Side-chain changes in an antibody Fv designed against a DUF982 domain-containing protein

Target, a DUF982 domain-containing protein from Alphaproteobacteria: MRKLPKPTEQELREGPQAVSFLIANGNARQSCILQTSFPTKVQAQRYLLTNWPAVEKMARDALATGAVEDGQIKLVMP

Starting Fv, with heavy (HC) and light (LC) chains each numbered sequentially: VH: QITLKESGPTLVKPTQTLTLTCTFSGFSLSTPLVAISWIRQPPGKALEWLASIDWRDTKYYNPSLKSRLTVTKDTSKNQVVLTMTNMDPVDTATYYCARLYFNAMDYWGQGTLVTVSS VL: DIQMTQSPSSLSTSVGDRVTITCRASQDIIDFLAWYQQKPGKAPKLLIYDADVLQSGVASRFSGSGSGTDFTFTISSLQPEDVATYFCQQLKSDPLTFGQGTKLEIK

Predicted starting complex, target first:
């Protein structure tokens, strides 16, 4: 069984972790952030990578509706 | 075991076209969010990103060099090819290919020195 | 284009010392920043990504911090094998750009 990473002290103070990523928008890139329920950044990244088709769809849907706040698409883990 | 290796000529004359091949193993360019990037480093100078090609066949080029660069892939052969036209002595550098995965270049080839001179 | 400026350009210090290198981006790059180690004649090796996440298999004495435009790379206790040049890289927008490097030596 794979060991789960333990949160750093900073991660414990910050609470559940988010992960930043980019999607292509023509010749530009659109920054995105996915808020997760995971206590470590490594776990949050693993969720993103494992669930990429769904996360990408959420980001693309948000881009299509112009749901950009402070230059980022902000998503919450479903 | 993830590896990348650059191959191609080490000496090129001015005005000639350089063709470099990146052969990699231990991962597939079909995997979401994976890209292969080309980077060069002139002797004693900073790294310069040249181009990337990702899992969807999207091609990204450094705007300062875009007219001279072409990047292509053959996913079944685990190869990416960079072509750079009109080579000049200032293009003398070590050329690297690297895997761009998620938000970093996590594995690099050993690099190949390309010298451009008469 | 996003310019990455490192400080200092070179650094000479003793085994066991704490080393700090800074990297400033000319525009906001959020946390899309990586740190690499490069030894003479070798390819860069990834140490830190997303500003503060340690790459798997990298020693825990290496760390990163920062967001936005100001980033810090730290070696908590310098080891002899850490003699190298260190680079930051922004990955937020094309062209992807690298800092000019910091050459680290031991006194």
């Amino acid at each position: 069984m794979r060991k789960l990473p333990k949160p750093t002290e900073q991660e414990l103070r910050e609470g559940p972790q988010a992960v930043s990523f980019l999607i292509a928008n023509g010749n530009a890139r659109q920054s995105c952030i996915l808020q997760t329920s995971f206590p470590t950044k490594v776990q949050a990244q693993r969720y993103l990578l494992t669930n990429w088709p769904a996360v990408e769809k959420m980001a693309r849907d948000a881009l299509a509706t112009g749901a950009v706040e402070d230059g980022q698409i902000k998503l919450v883990m479903p | 075991q993830i590896t990348l290796k650059e191959s191609g000529p080490t000496l090129v004359k001015p005005t000639q076209t350089l063709t470099l091949t990146c052969t990699f193993s231990g991962f597939s360019l079909s995997t979401p969010l994976v890209a292969i990037s080309w980077i060069r480093q002139p002797p004693g100078k900073a790294l310069e990103w040249l181009a990337s090609i990702d899992w969807r066949d999207t091609k990204y080029y450094n705007p300062s060099l875009k007219s001279r660069l072409t990047v292509t892939k053959d996913t079944s052969k685990n190869q990416v090819v960079l072509t750079m036209t009109n080579m000049d002595p200032v293009d003398t550098a070590t050329y690297y290919c690297a895997r761009l995965y998620f938000n970093a270049m996590d594995y690099w080839g050993q690099g190949t020195l390309v010298t451009v001179s008469s | 284009d996003i310019q990455m400026t490192q400080s200092p350009s070179s650094l000479s210090t003793s085994v066991g010392d704490r080393v700090t290198i800074t990297c400033r981006a000319s525009q906001d790059i959020i946390d899309f920043l990586a740190w690499y180690q490069q030894k003479p004649g070798k390819a860069p090796k990834l140490l830190i990504y997303d500003a503060d996440v340690l790459q798997s298999g990298v020693a825990s004495r290496f760390s990163g911090s920062g967001s936005g435009t100001d980033f810090t790379f730290t070696i908590s206790s310098l080891q002899p094998e850490d003699v190298a040049t260190y680079f930051c890289q922004q990955l937020k927008s094309d062209p992807l750009t690298f800092g000019q490097g910091t050459k680290l030596e031991i006194k």

All structures and binding effects described here are computed predictions rather than measurements.

Trial 1. With HC L33G, binding is expected to fall sharply relative to the baseline, here the starting design. The CDR-H1 leucine rests against target W52, whereas the glycine variant cannot be placed reliably on the target. Removing this hydrophobic contact, and perhaps loosening the loop, is the likely cause.

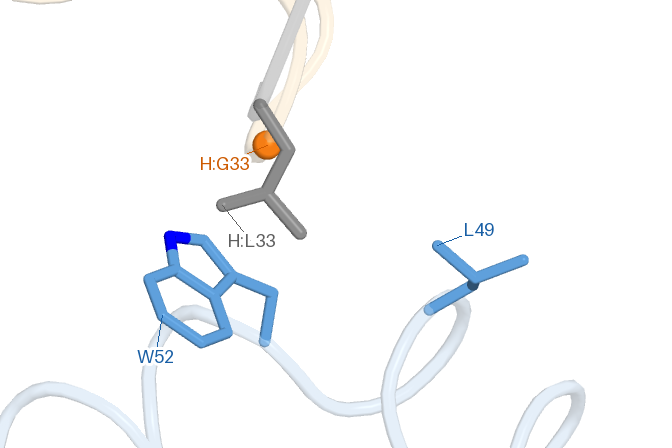
HC L33G near target L49 and W52, with the old side chain gray, the new one orange and target residues blue. Here and below, any dashes link polar atoms that lie close in one sampled model; the text follows the consensus of the predictions, so the two can differ.

Trial 2. LC K92Q, applied to the baseline, is predicted to yield a looser binder. The CDR-L3 lysine only grazes target L22 and R29, and glutamine similarly grazes target L22 and S31. Such marginal contacts do not explain the loss.

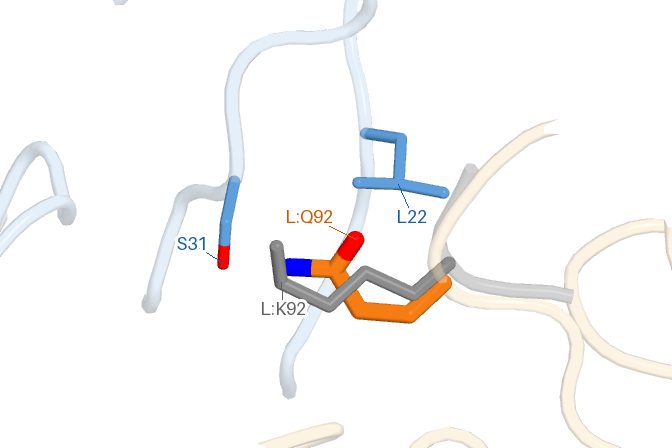
LC K92Q near target L22 and S31.

Trial 3. For HC Y60D, predicted affinity is down. The CDR-H2 tyrosine lies against target R29, which aspartate scarcely reaches, and the hydrogen bond from LC D31 to target S20 also disappears. A complementary charge on so short a side chain apparently cannot replace a ring packed against arginine.

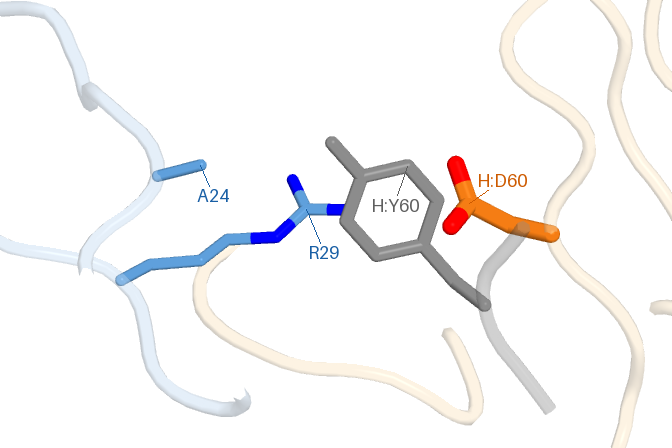
HC Y60D near target A24 and R29.

Trial 4. LC D52N is predicted to leave the Fv binding more tightly, and the variant becomes the baseline. In CDR-L2, a salt bridge to K41, on a target helix, gives way to a hydrogen bond with the same lysine. The neutral amide may cost less to desolvate, or may ease repulsion from the nearby LC D31 and D50.

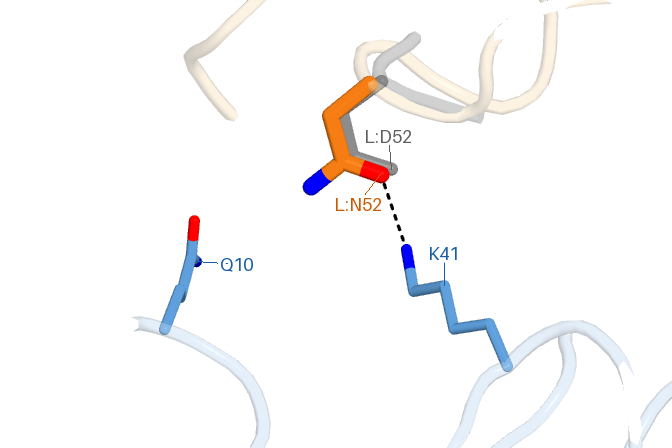
LC D52N near target Q10 and K41.

Trial 5. When HC N103H is introduced, modelled binding is essentially unchanged, and the change is not kept. The CDR-H3 asparagine hydrogen-bonds to the backbone of target S20, in a strand, while histidine instead leans on target F21. HC F102 shifts from target V19 to L49, LC D31 loses its bond to target S20, and LC F32 leaves target S31. The new packing may offset these losses.

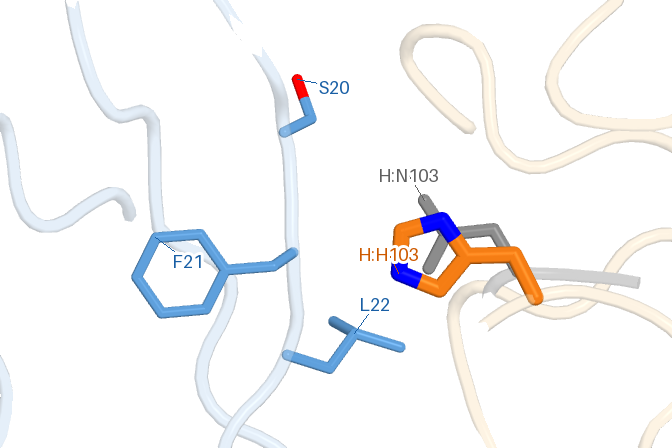
HC N103H near target S20, F21 and L22.

Trial 6. Once HC R56D is made, binding is expected to decrease. The CDR-H2 arginine forms a salt bridge with target E56 despite lying near target R60, whereas aspartate holds no stable contact. Among other shifts, LC N52 loses its bond to target K41. Reaching the glutamate seems to matter more than relieving repulsion between the arginines.

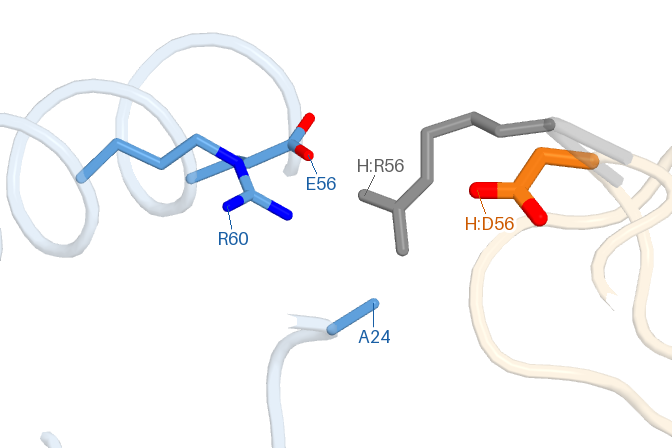
HC R56D near target A24, E56 and R60.

Trial 7. HC L33G, now applied to the baseline carrying LC D52N, yields a far looser binder in the prediction. As before, removing the side chain that meets target W52 leaves the binding orientation uncertain. The LC change evidently does not lessen the dependence on this leucine.

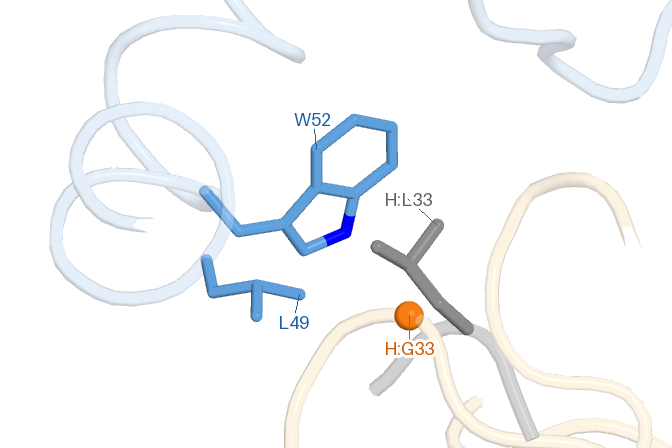
HC L33G near target L49 and W52.

Trial 8. For LC D94S, computed affinity is sharply down. The CDR-L3 aspartate forms a salt bridge with target R29, but serine makes no lasting contact. HC Y60 also comes away from that arginine, and a new hydrogen bond to it from the LC L91 backbone does not compensate. The carboxylate may both attract the arginine and position it against the tyrosine.

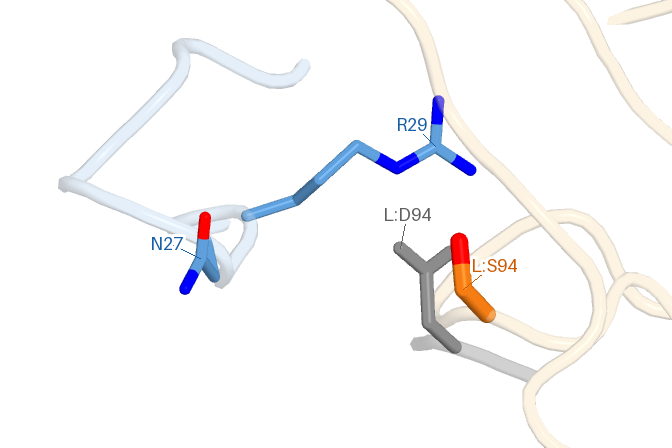
LC D94S near target N27 and R29.

Trial 9. LC F32W is predicted to leave the Fv binding much less tightly. The CDR-L1 phenylalanine covers the target strand residues S20, F21, L22 and S31. No dependable arrangement of the complex emerges with tryptophan, suggesting that its double ring is too bulky for this site.

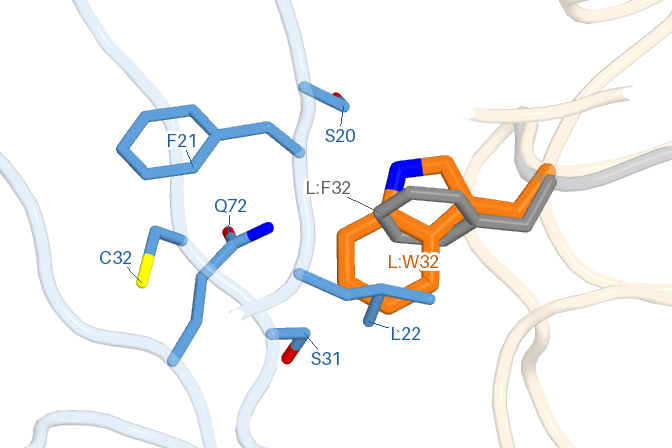
LC F32W, laid onto the earlier design's pose, near target S20, F21, L22, S31, C32 and Q72.

Trial 10. When LC F32S is introduced, modelled binding is greatly weakened. Serine gives up the ring's packing across the strands and merely brushes target S31. LC Y49 stops packing against target Q45, and LC N52 loses its bond to target K41. New HC contacts with target A24, L48 and L49 do not rescue the variant. With trial 9, this suggests a site sized for a single ring.

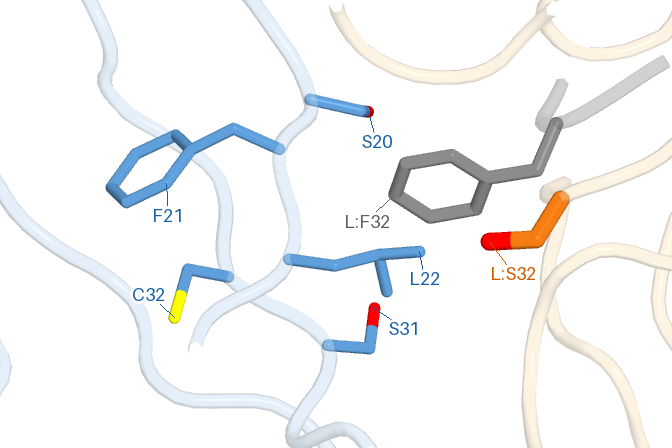
LC F32S near target S20, F21, L22, S31 and C32.

Trial 11. With HC N103R, binding is expected to decrease relative to the baseline. Arginine keeps the hydrogen bond to the target S20 backbone and adds packing there, but LC D31 loses its bond to that serine and LC F32 leaves target S31. Histidine incurs both losses without a net penalty, so arginine's length or positive charge may be responsible.

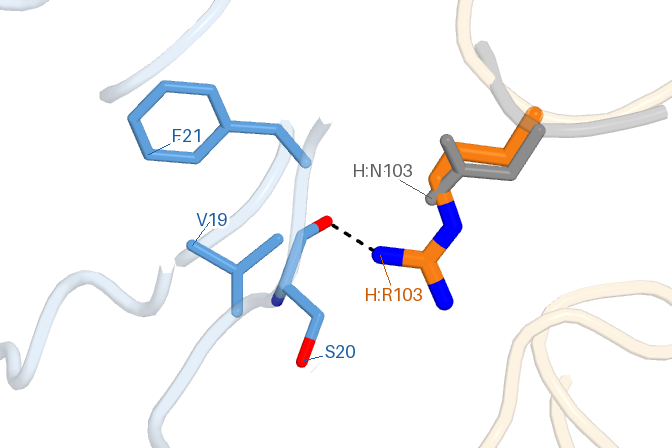
HC N103R near target V19, S20 and F21.

Trial 12. LC Y49E yields a binder predicted to be equivalent to the baseline, and is not carried forward. The framework tyrosine packs against and hydrogen-bonds to target Q45, which glutamate hardly contacts. Gains elsewhere may balance this: HC F102 meets target F21 and L49, and the LC D50 backbone bonds to target K41.

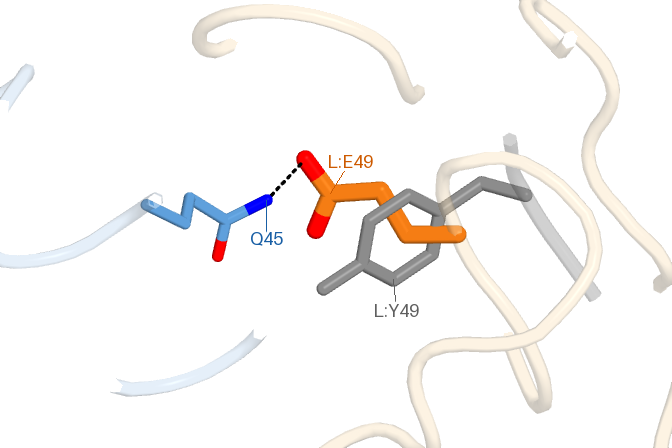
LC Y49E near target Q45.

Trial 13. For LC D31T, predicted affinity is about level, and the baseline stands. The CDR-L1 aspartate has a hydrogen bond to target S20 and a salt bridge to target K41. Threonine only skims the serine, and LC F32 loses contact with target S31. The aspartate's interactions seem to add little overall, perhaps because water competes for them.

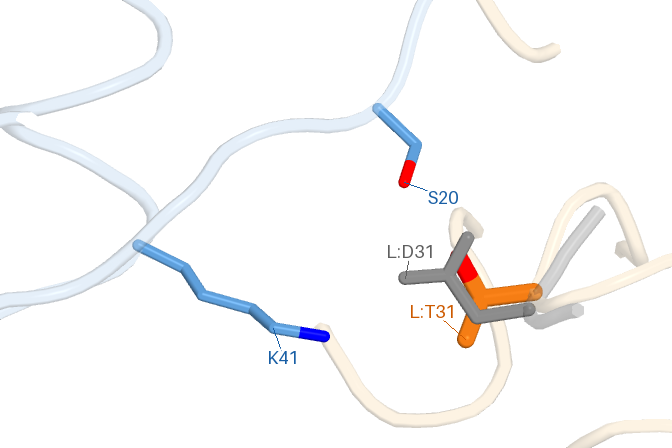
LC D31T near target S20 and K41.

Trial 14. HC L33K is predicted to leave the Fv binding less tightly. Lysine preserves the contact with target W52 and adds a hydrogen bond to the target L22 backbone. However, HC F102 moves from target V19 and Q45 to L49 and W52, and LC F32 leaves target S31. Lysine's aliphatic stem may explain why it fares better than glycine, while its charge probably suits this hydrophobic patch poorly.

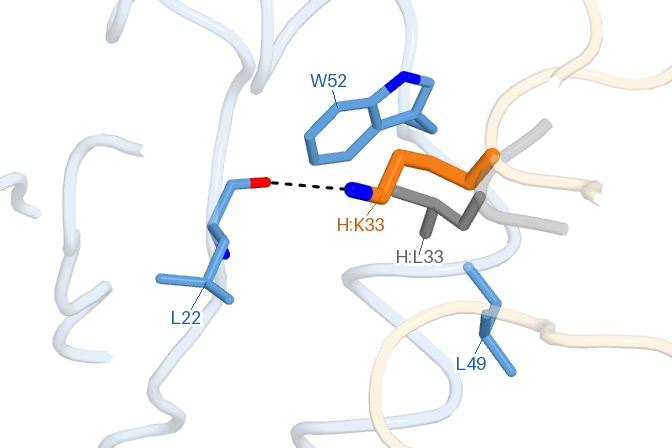
HC L33K near target L22, L49 and W52.

Trial 15. When LC F32Y is introduced, modelled binding is greatly improved, and the variant becomes the baseline. Tyrosine retains packing against target S20, L22 and S31, and forms hydrogen bonds to target S31 and the target F21 backbone. Its hydroxyl plausibly satisfies polar groups beside a ring that already fits. Elsewhere, HC L33 reaches target L48, HC N103 adds a bond to target S20, and the LC N52 backbone bonds to target Q10. HC Y60 and LC Y49 lose packing against target R29 and Q45, respectively, and LC D31 loses its bond to target S20.

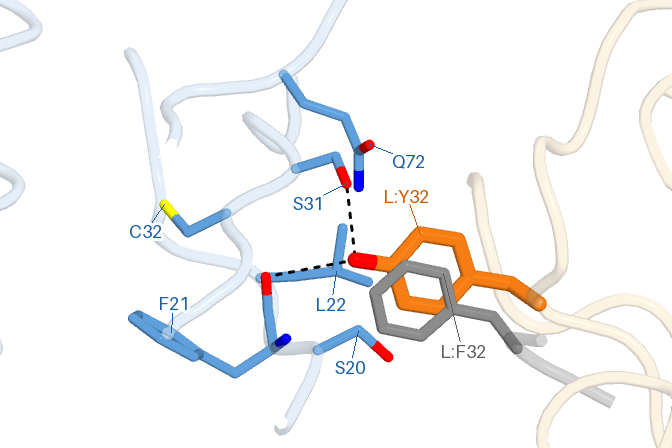
LC F32Y near target S20, F21, L22, S31, C32 and Q72.

Trial 16. Once LC N52D is made, binding is expected to decrease, so asparagine stays. Aspartate restores the salt bridge to target K41 in place of the backbone-mediated bond to target Q10, and HC Y60 returns to target R29. As in trial 4, the charge appears to cost more than the ion pair repays.

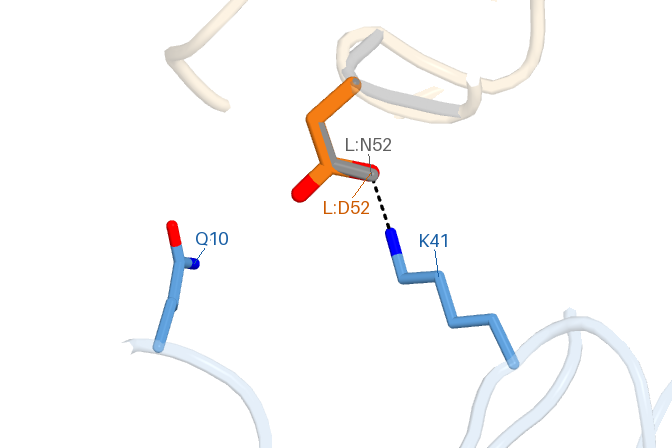
LC N52D, with the old binder laid onto the new pose, near target Q10 and K41.

The best design carries LC F32Y and LC D52N and, with a confidently modelled interface, is predicted to bind far more tightly than the start: VH: QITLKESGPTLVKPTQTLTLTCTFSGFSLSTPLVAISWIRQPPGKALEWLASIDWRDTKYYNPSLKSRLTVTKDTSKNQVVLTMTNMDPVDTATYYCARLYFNAMDYWGQGTLVTVSS VL: DIQMTQSPSSLSTSVGDRVTITCRASQDIIDYLAWYQQKPGKAPKLLIYDANVLQSGVASRFSGSGSGTDFTFTISSLQPEDVATYFCQQLKSDPLTFGQGTKLEIK

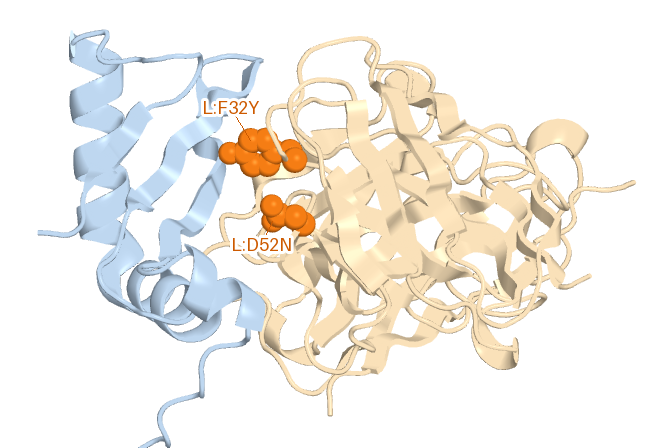
The final complex, with the target pale blue, the binder pale orange and the LC F32Y and D52N side chains as orange spheres.

Against this target, the predictions favor tyrosine at LC 32, where a single ring covers the target strands and can also hydrogen-bond to them, and hydrophobic leucine at HC 33 against the helix bearing target L48, L49 and W52. They favor aspartate at LC 94 and an aromatic ring at HC 60 near target R29, arginine at HC 56 for target E56, and a neutral amide over an acid at LC 52. LC 31 and LC 49 tolerate the replacements tried, and HC 103 accepts histidine. The predictions disfavor tryptophan or serine at LC 32, glycine or lysine at HC 33, aspartate at HC 60, arginine at HC 103, glutamine at LC 92, and loss of the salt bridges to target R29 or E56.